Nanobody edits against a PVC group acylphosphatase

The starting design is a 116-residue nanobody (VHH) that has no reliably modelled position on its target, an acylphosphatase from the PVC group of bacteria. All structures and binding effects here are computed rather than measured, and they may be mistaken.

Target: MPLVRRRYFFSGHVQGVGFRATCRHLAGGYQVLGHVRNLSDGRVELLAEGSSAEIDRLIEAIKSEMGHYIRETTVHDEPCGEPALTSFAIRL

Starting design: EVQLVESGGGLVQAGGSLRLFCAASGFTVSESFIAWLRQAPGKRREWVALIAPSGWTDYADSVKDRFTISRDNAKNTVSLQMNSLKPEDTAIYFCAREGEGDGDLWGQGTQVTVSS

Backbone model:
């Protein structure tokens, strides 16, 4: 299964509502590495590396639980492997 | 006024135990995500443990099975039981509420020092 790396940006009322904690909690159920962090512009950044199917399942789970807070989601593909990822973490 | 206050820090021998407390005023802890974080000298602040409003908990890999986060709704407090302490656990420990926009609500921190 080819690995892909994707960077998601979530906008809306996504800070101060447990969004990062929920992302990390849900990520434990999927084969996805990466991180989630608040940005100073009010968005949340989520970096995900895994198979496209596993990443899609994680994103669907996040939207199912927190979608009412999300106004817009954007995504960008990135090359895998740099920097290497070993876990899914909240970054401060 | 909305406030978090940490207590329970101190000096402890490696292998020992310590219990930290986080007292909240101005809001109800059971309605918030509450986390413990720590910062060792010269290191970035790291996430340690978290309890969700629903009660589920999560831990950093480095403390899993040694630390336990819990909540006492009657006292409006969150605690961190720390067992099998190691010198690498030495840090200032903070409790925090998940932020409300302009930043997370933080306490002042409590020092934990683990001697070998």
């Amino acid at each position: 299964m080819p690995l892909v790396r994707r960077r998601y940006f979530f906008s809306g009322h996504v800070q101060g509502v447990g969004f990062r904690a929920t992302c990390r909690h849900l990520a434990g159920g999927y084969q996805v590495l990466g991180h989630v962090r608040n940005l100073s512009d009010g968005r949340v950044e989520l970096l995900a590396e895994g198979s496209s199917a596993e990443i899609d399942r994680l994103i669907e789970a996040i939207k199912s639980e927190m979608g009412h807070y999300i106004r817009e989601t954007t995504v960008h593909d990135e090359p895998c492997g740099e920097p290497a990822l070993t876990s899914f973490a909240i970054r401060l | 006024e909305v406030q978090l206050v940490e207590s329970g820090g101190g000096l402890v021998q490696a292998g020992g135990s310590l219990r930290l407390f986080c007292a909240a005023s101005g809001f109800t802890v059971s309605e918030s995500f509450i986390a413990w974080l720590r910062q060792a000298p010269g290191k970035r602040r790291e996430w340690v443990a978290l309890i969700a409003p629903s009660g589920w908990t999560d831990y950093a890999d480095s403390v899993k099975d040694r630390f336990t986060i819990s909540r006492d709704n009657a006292k409006n407090t969150v605690s961190l039981q720390m067992n099998s302490l190691k010198p690498e656990d030495t840090a200032i420990y903070f409790c925090a509420r998940e932020g409300e926009g302009d930043g997370d609500l933080w306490g002042q921190g409590t020092q934990v020092t683990v001697s070998s």

Residues are numbered sequentially along each chain, not by an antibody scheme. Edits are always in the nanobody, and each round is compared with the working design, the best one so far.

Round 1 tries F33Y+L50A+D58N+G99S, spanning CDR1, CDR2 and CDR3. Without a settled pose, the old residues have no known partners. The variant ranks worse and is dropped. It also lacks a dependable placement, so no contact explains the result.

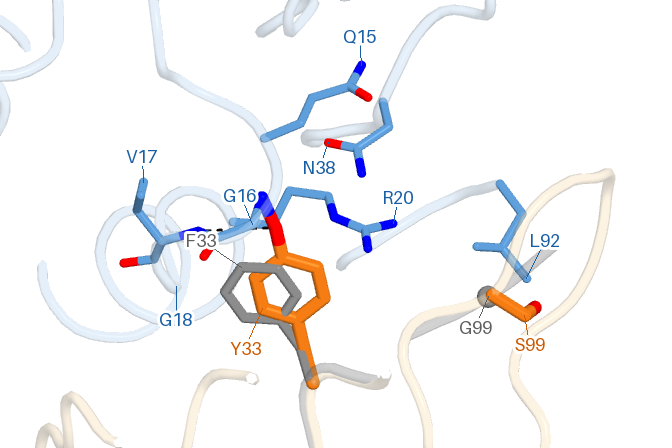
F33Y and G99S near target Q15 to G18, R20 and N38, with the old binder laid onto the new pose; old side chains are gray, new ones orange and target residues blue. These views use one predicted model apiece and draw its polar contacts as dashes; the text follows the consensus of the predictions, so the two can differ.

Round 2 makes the single edit D58G, at a CDR2 aspartate with no assigned contacts. This is predicted to weaken binding. Glycine removes a charge and loosens the backbone, but the pose stays uncertain and either could be the cause.

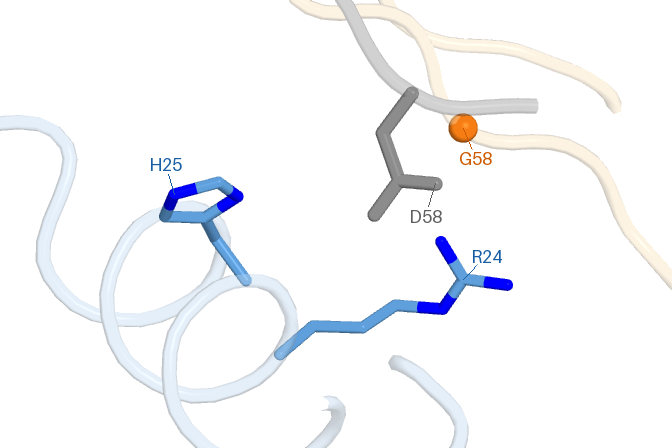
D58G with target R24 and H25.

Round 3 combines D58N+Y59S+E98S+G99E in CDR2 and CDR3, again with no known partners for the old residues. The result is a predicted loss. Shifting an acidic side chain along CDR3 in this combination yields no clear docking position.

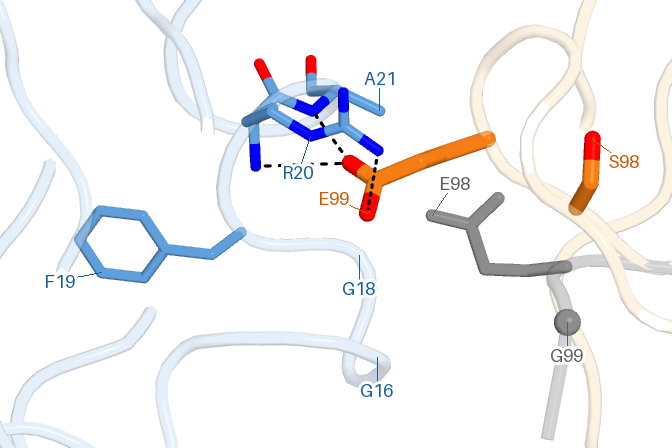
G99E and E98S near target G16 and G18 to A21, with the old binder laid onto the new pose.

Round 4 tests Y59N+G99P+G101H+D104S, mostly in CDR3, whose contacts are still undefined. The variant is predicted to bind worse, and the starting design stays. Replacing two glycines restricts the loop's shapes, though the pose is too uncertain to show whether that matters.

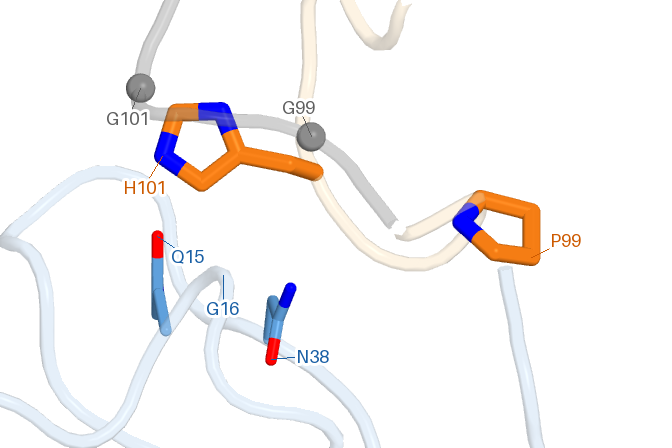
G101H and G99P near target Q15, G16 and N38, with the old binder laid onto the new pose.

Round 5 applies F33Y+E98D+G103F to a CDR1 residue and two CDR3 residues, none with established contacts. It ranks far better and becomes the working design. A well-defined pose appears, with Y33 resting on target G18 and A21, and F103 against target L92. D98 forms a hydrogen bond to the backbone of target G18 and a salt bridge with target R20. A short acid anchoring CDR3, with aromatic rings covering nonpolar surface nearby, plausibly explains the change, but this round cannot divide the credit.

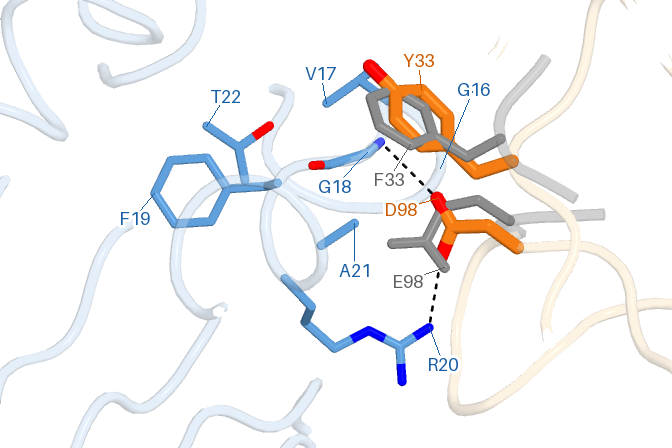
F33Y and E98D with target G16 to T22.

Round 6 introduces W56L+Y59E+E100H+D102S. In CDR2, W56 lies across target helix residues A21, T22 and H25, and the Y59 backbone hydrogen-bonds to target R24. In CDR3, E100 touches target Q15, while D102 meets target L92 and bonds through its backbone to target R20. The set is predicted to diminish binding sharply. The pose becomes unreliable, perhaps partly because leucine covers less of the helix than tryptophan.

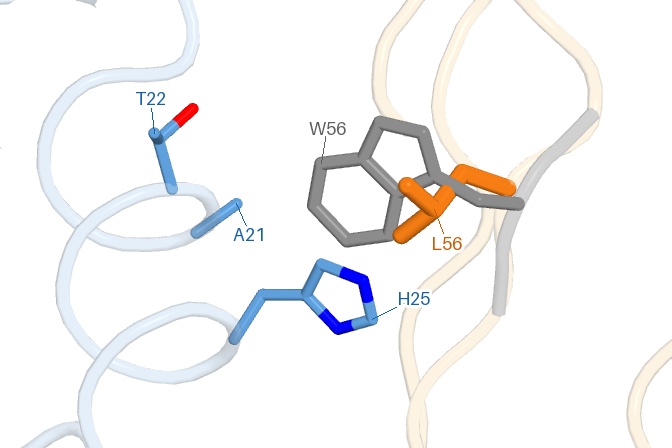
W56L near target A21, T22 and H25, with the variant laid onto the earlier design's pose.

Round 7 is Y33H+D58H+G101K+F103W. Y33 covers target G18 and A21, and F103 touches target L92. D58 makes a salt bridge with target R24 and hydrogen bonds with target H25, and the G101 backbone bonds to target Q15 and N38. A large predicted loss follows, with no trustworthy placement. Trading an acid for histidine and adding lysine may suit this arginine-bearing surface poorly, though the ring swaps could also contribute.

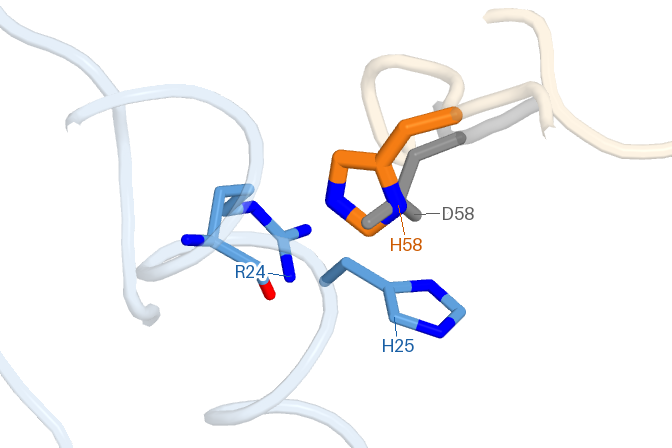
D58H with target R24 and H25.

Round 8 changes one residue with D98F, replacing the aspartate that bonds to the target's G18 backbone and pairs with its R20. The variant ranks far worse and loses its defined pose. Phenylalanine can supply neither polar interaction and needs more room, which suggests that this site depends on a compact polar anchor.

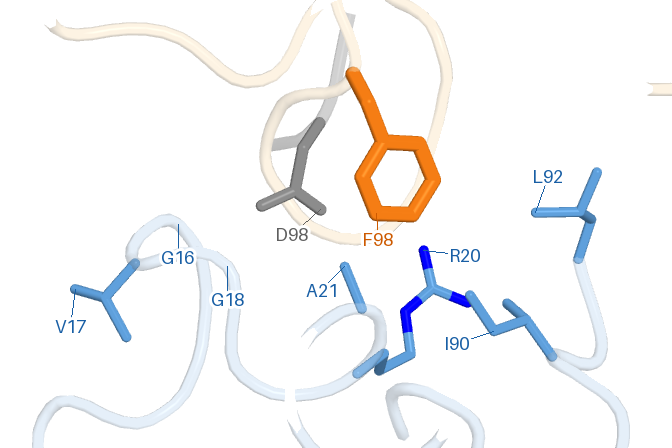
D98F with target G16 to G18, R20, A21, I90 and L92.

Round 9 tests E100P, at the CDR3 glutamate that leans on target Q15. The edit is predicted to strengthen binding and is carried forward. Proline only grazes target Q15, G16 and N38, so direct contact hardly explains the gain. It may instead stiffen the loop in a shape that presents the neighbouring backbone to the target.

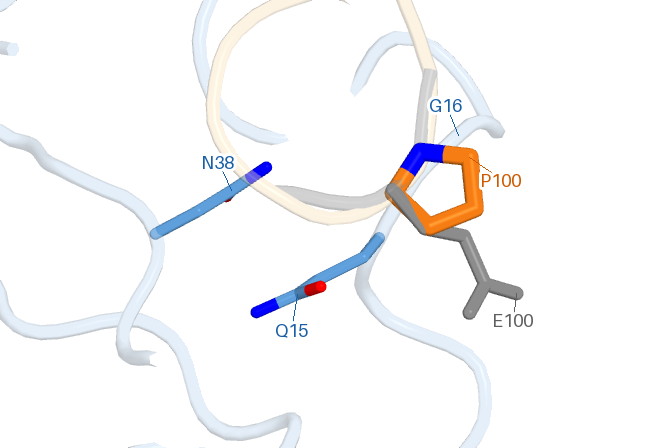
E100P with target Q15, G16 and N38.

Round 10 tries D58E. The aspartate lies against target R24 and H25, with a salt bridge to the first and a hydrogen bond to the second. Predicted binding is essentially unchanged, and the edit is not kept. Glutamate makes the same interactions, so the site appears to have room for the longer side chain.

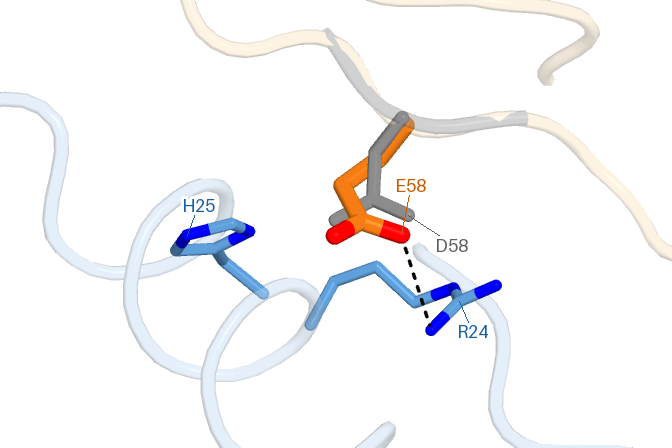
D58E with target R24 and H25.

Round 11 brings together D58Q+Y59W+P100L+F103I. D58 engages target R24 and H25, the Y59 backbone bonds to target R24, P100 skims the target around Q15, and F103 meets target L92. The variant is predicted to bind much worse and cannot be placed with confidence. Losing both the proline's rigidity and the phenyl ring may unsettle CDR3, but no edit is isolated.

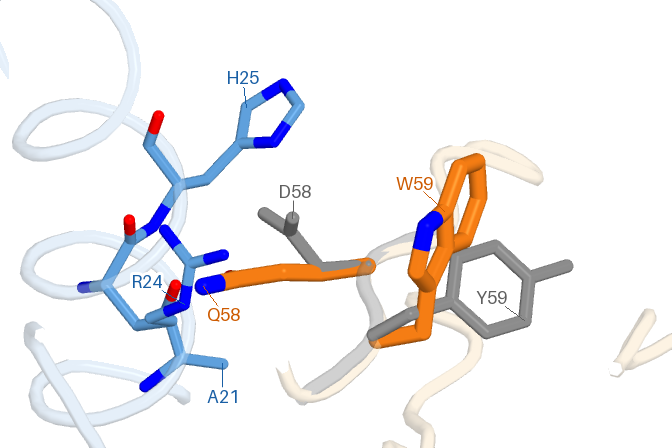
D58Q and Y59W near target A21, R24 and H25, with the variant laid onto the earlier design's pose.

Round 12 edits CDR2 alone with W56L+D58S+Y59W. W56 spans target A21, T22 and H25, D58 holds target R24 and H25, and Y59 offers its backbone to target R24. This is a large predicted loss. L56 reaches only target H25, and S58 scarcely meets target R24, while W59 keeps the backbone bond. The binder's D102 gains a salt bridge with target R20, but that apparently cannot make up for the thinner coverage of the helix.

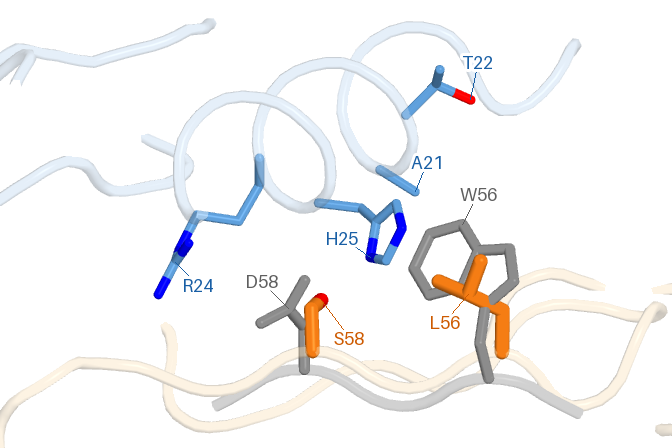
W56L and D58S with target A21, T22, R24 and H25.

Round 13 tries L50I+D58E+Y59N+D102T. In CDR2, L50 touches target A21, D58 engages target R24 and H25, and the Y59 backbone bonds to target R24. D102 touches target L92 and has a backbone bond to target R20. The set is predicted to boost binding and becomes the working design. I50 now reaches target I90 as well as A21, while the other edited positions keep their contacts. Elsewhere, binder W47 meets target A89, binder D61 meets target S87, and binder D98 meets target G16. The branched isoleucine may help seat the nanobody against the target's terminal strand, though the gain belongs to the whole set.

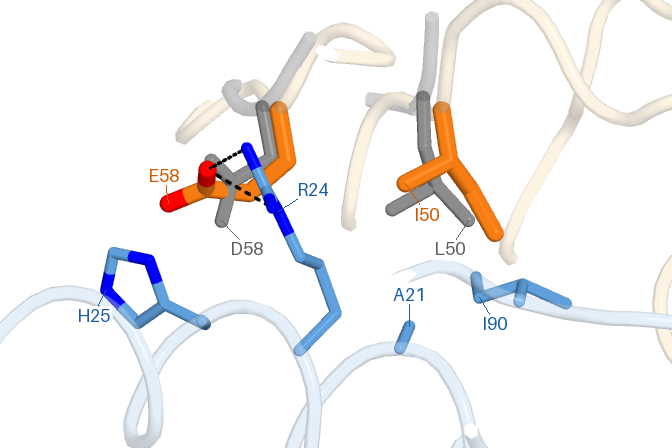
D58E and L50I with target A21, R24, H25 and I90.

Round 14 applies I50L+W56D+P100N+T102Q. I50 bridges target A21 and I90, W56 covers the target helix, and P100 brushes target Q15, G16 and N38. T102 contacts target R20 and L92. The variant ranks far worse, with no dependable pose. A small charged group in place of the broad tryptophan is a likely contributor, as is the loss of proline.

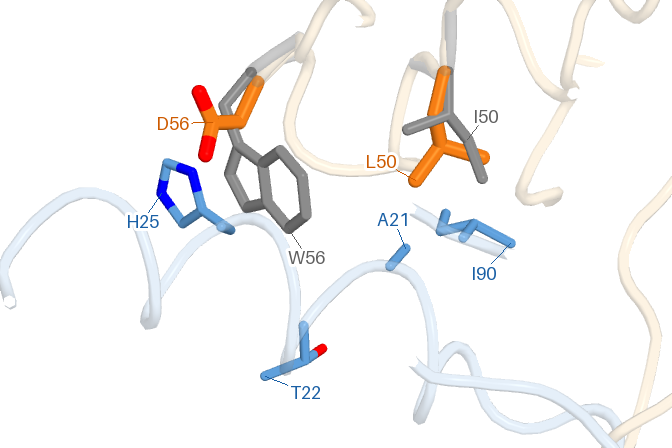
W56D and I50L near target A21, T22, H25 and I90, with the variant laid onto the earlier design's pose.

Round 15 is W56V+N59L+G101W. W56 rests on target A21, T22 and H25, and the other two residues bond through their backbones, N59 to target R24 and G101 to target Q15 and N38. These edits are predicted to weaken binding greatly, and the placement becomes uncertain. Valine probably covers too little helix, while tryptophan may crowd a spot where glycine lets CDR3 approach closely.

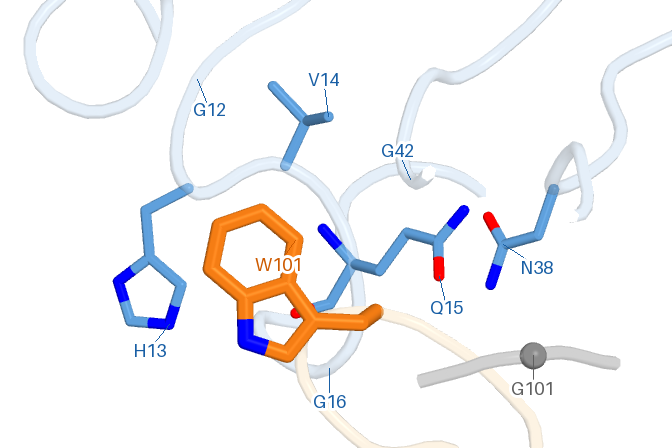
G101W near target G12 to G16, N38 and G42, with the variant laid onto the earlier design's pose.

Round 16 tests Y33H+N59E+G101R+F103Q. Y33 sits on target G18 and A21, and F103 on target R20 and L92. The N59 backbone bonds to target R24, and that of G101 to target Q15 and N38. The outcome is a large predicted loss, again without a clear pose. Smaller, more polar replacements for the two rings may pack less well, and arginine may not fit where glycine does.

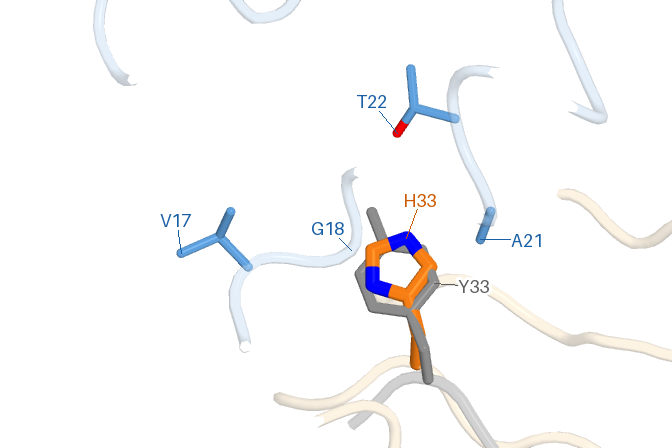
Y33H with target V17, G18, A21 and T22.

Round 17 makes the edit D98E. The aspartate touches target G16, bonds to the backbone of target G18 and pairs with target R20. The variant ranks far worse. Glutamate keeps all of these interactions and also presses on target G18, while binder I50 loses contact with target I90. The contacts explain little of so large a drop, but the extra methylene may push the nanobody out of its close fit. Charge alone seems insufficient here.

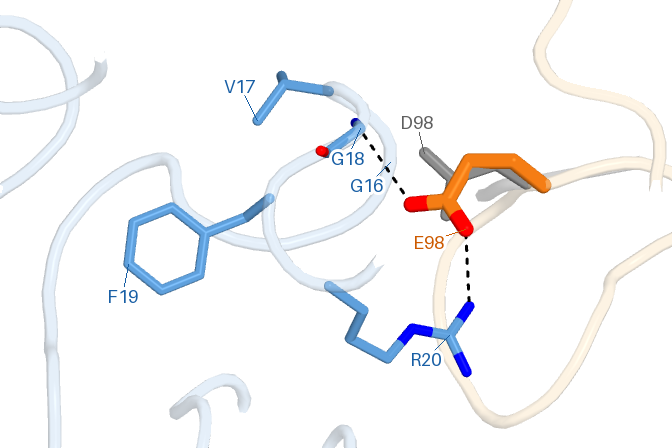
D98E with target G16 to R20.

Round 18 tries E58N, at the glutamate that makes a salt bridge with target R24 and a hydrogen bond to target H25. It ranks about the same and is not adopted. Asparagine gives up the salt bridge but still lies against both residues and bonds to target H25. In this design, the charge at position 58 therefore seems dispensable.

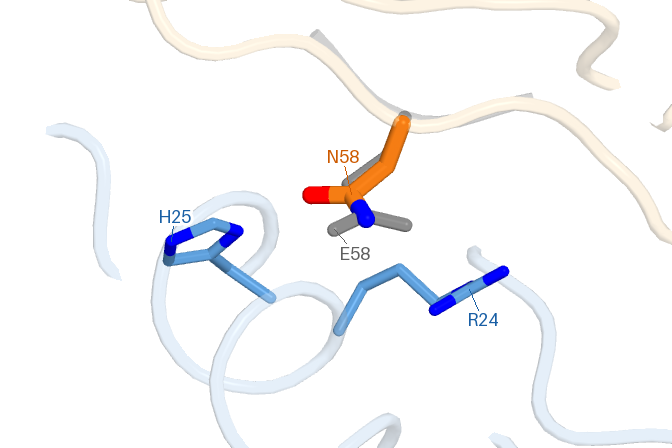
E58N with target R24 and H25.

The best design overall comes from round 13 and carries F33Y+L50I+D58E+Y59N+E98D+E100P+D102T+G103F. It ranks far better than the start and has a confidently predicted interface.

Final design: EVQLVESGGGLVQAGGSLRLFCAASGFTVSESYIAWLRQAPGKRREWVAIIAPSGWTENADSVKDRFTISRDNAKNTVSLQMNSLKPEDTAIYFCARDGPGTFDLWGQGTQVTVSS

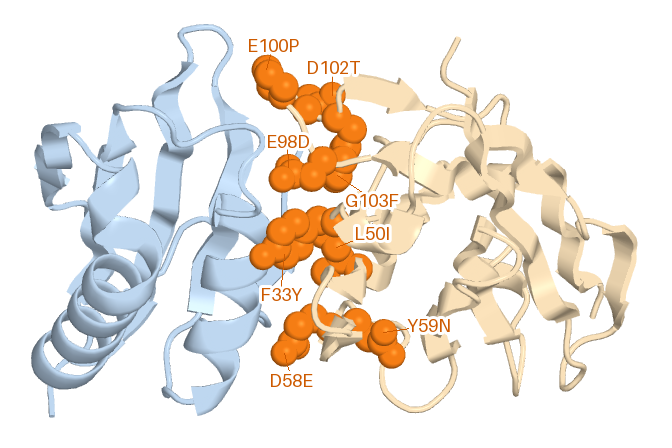
The whole final complex, with the target pale blue, the binder pale orange and side chains that differ from the start as orange spheres.

The predictions favor a binder that covers the target helix from R20 to H25, the loop before it and the C-terminal strand. The clearest requirement is aspartate at binder position 98, reaching the target's G18 backbone and R20. Both glutamate and phenylalanine are predicted to bind far worse there. Proline is favored over glutamate at binder position 100, beside backbone bonds from G99 to target N38 and from G101 to target Q15 and N38. Larger residues at 101 appear only in losing combinations, so glycine is the safer choice.

Broad aromatic side chains appear to suit the surrounding surface, with Y33 on target G18 and A21, W56 on target A21, T22 and H25, and F103 on target R20 and L92. Binder I50 links target A21 to I90. The evidence for these comes from combined edits, but it argues against shrinking the rings. Binder position 58 tolerates aspartate, glutamate or asparagine, each able to pack against target R24 and hydrogen-bond to target H25, whereas glycine ranks worse in the starting design. Binder positions 59 and 102 bond through their backbones and appear to allow some variety.

The untouched framework completes the modelled interface. Binder W47 lies on target R24, A89 and I90, binder L37 and R45 meet target L92, and binder D61 pairs with target R24. Binder R44 sits near the like-charged target R91, an untested reason for caution about adding positive charge there.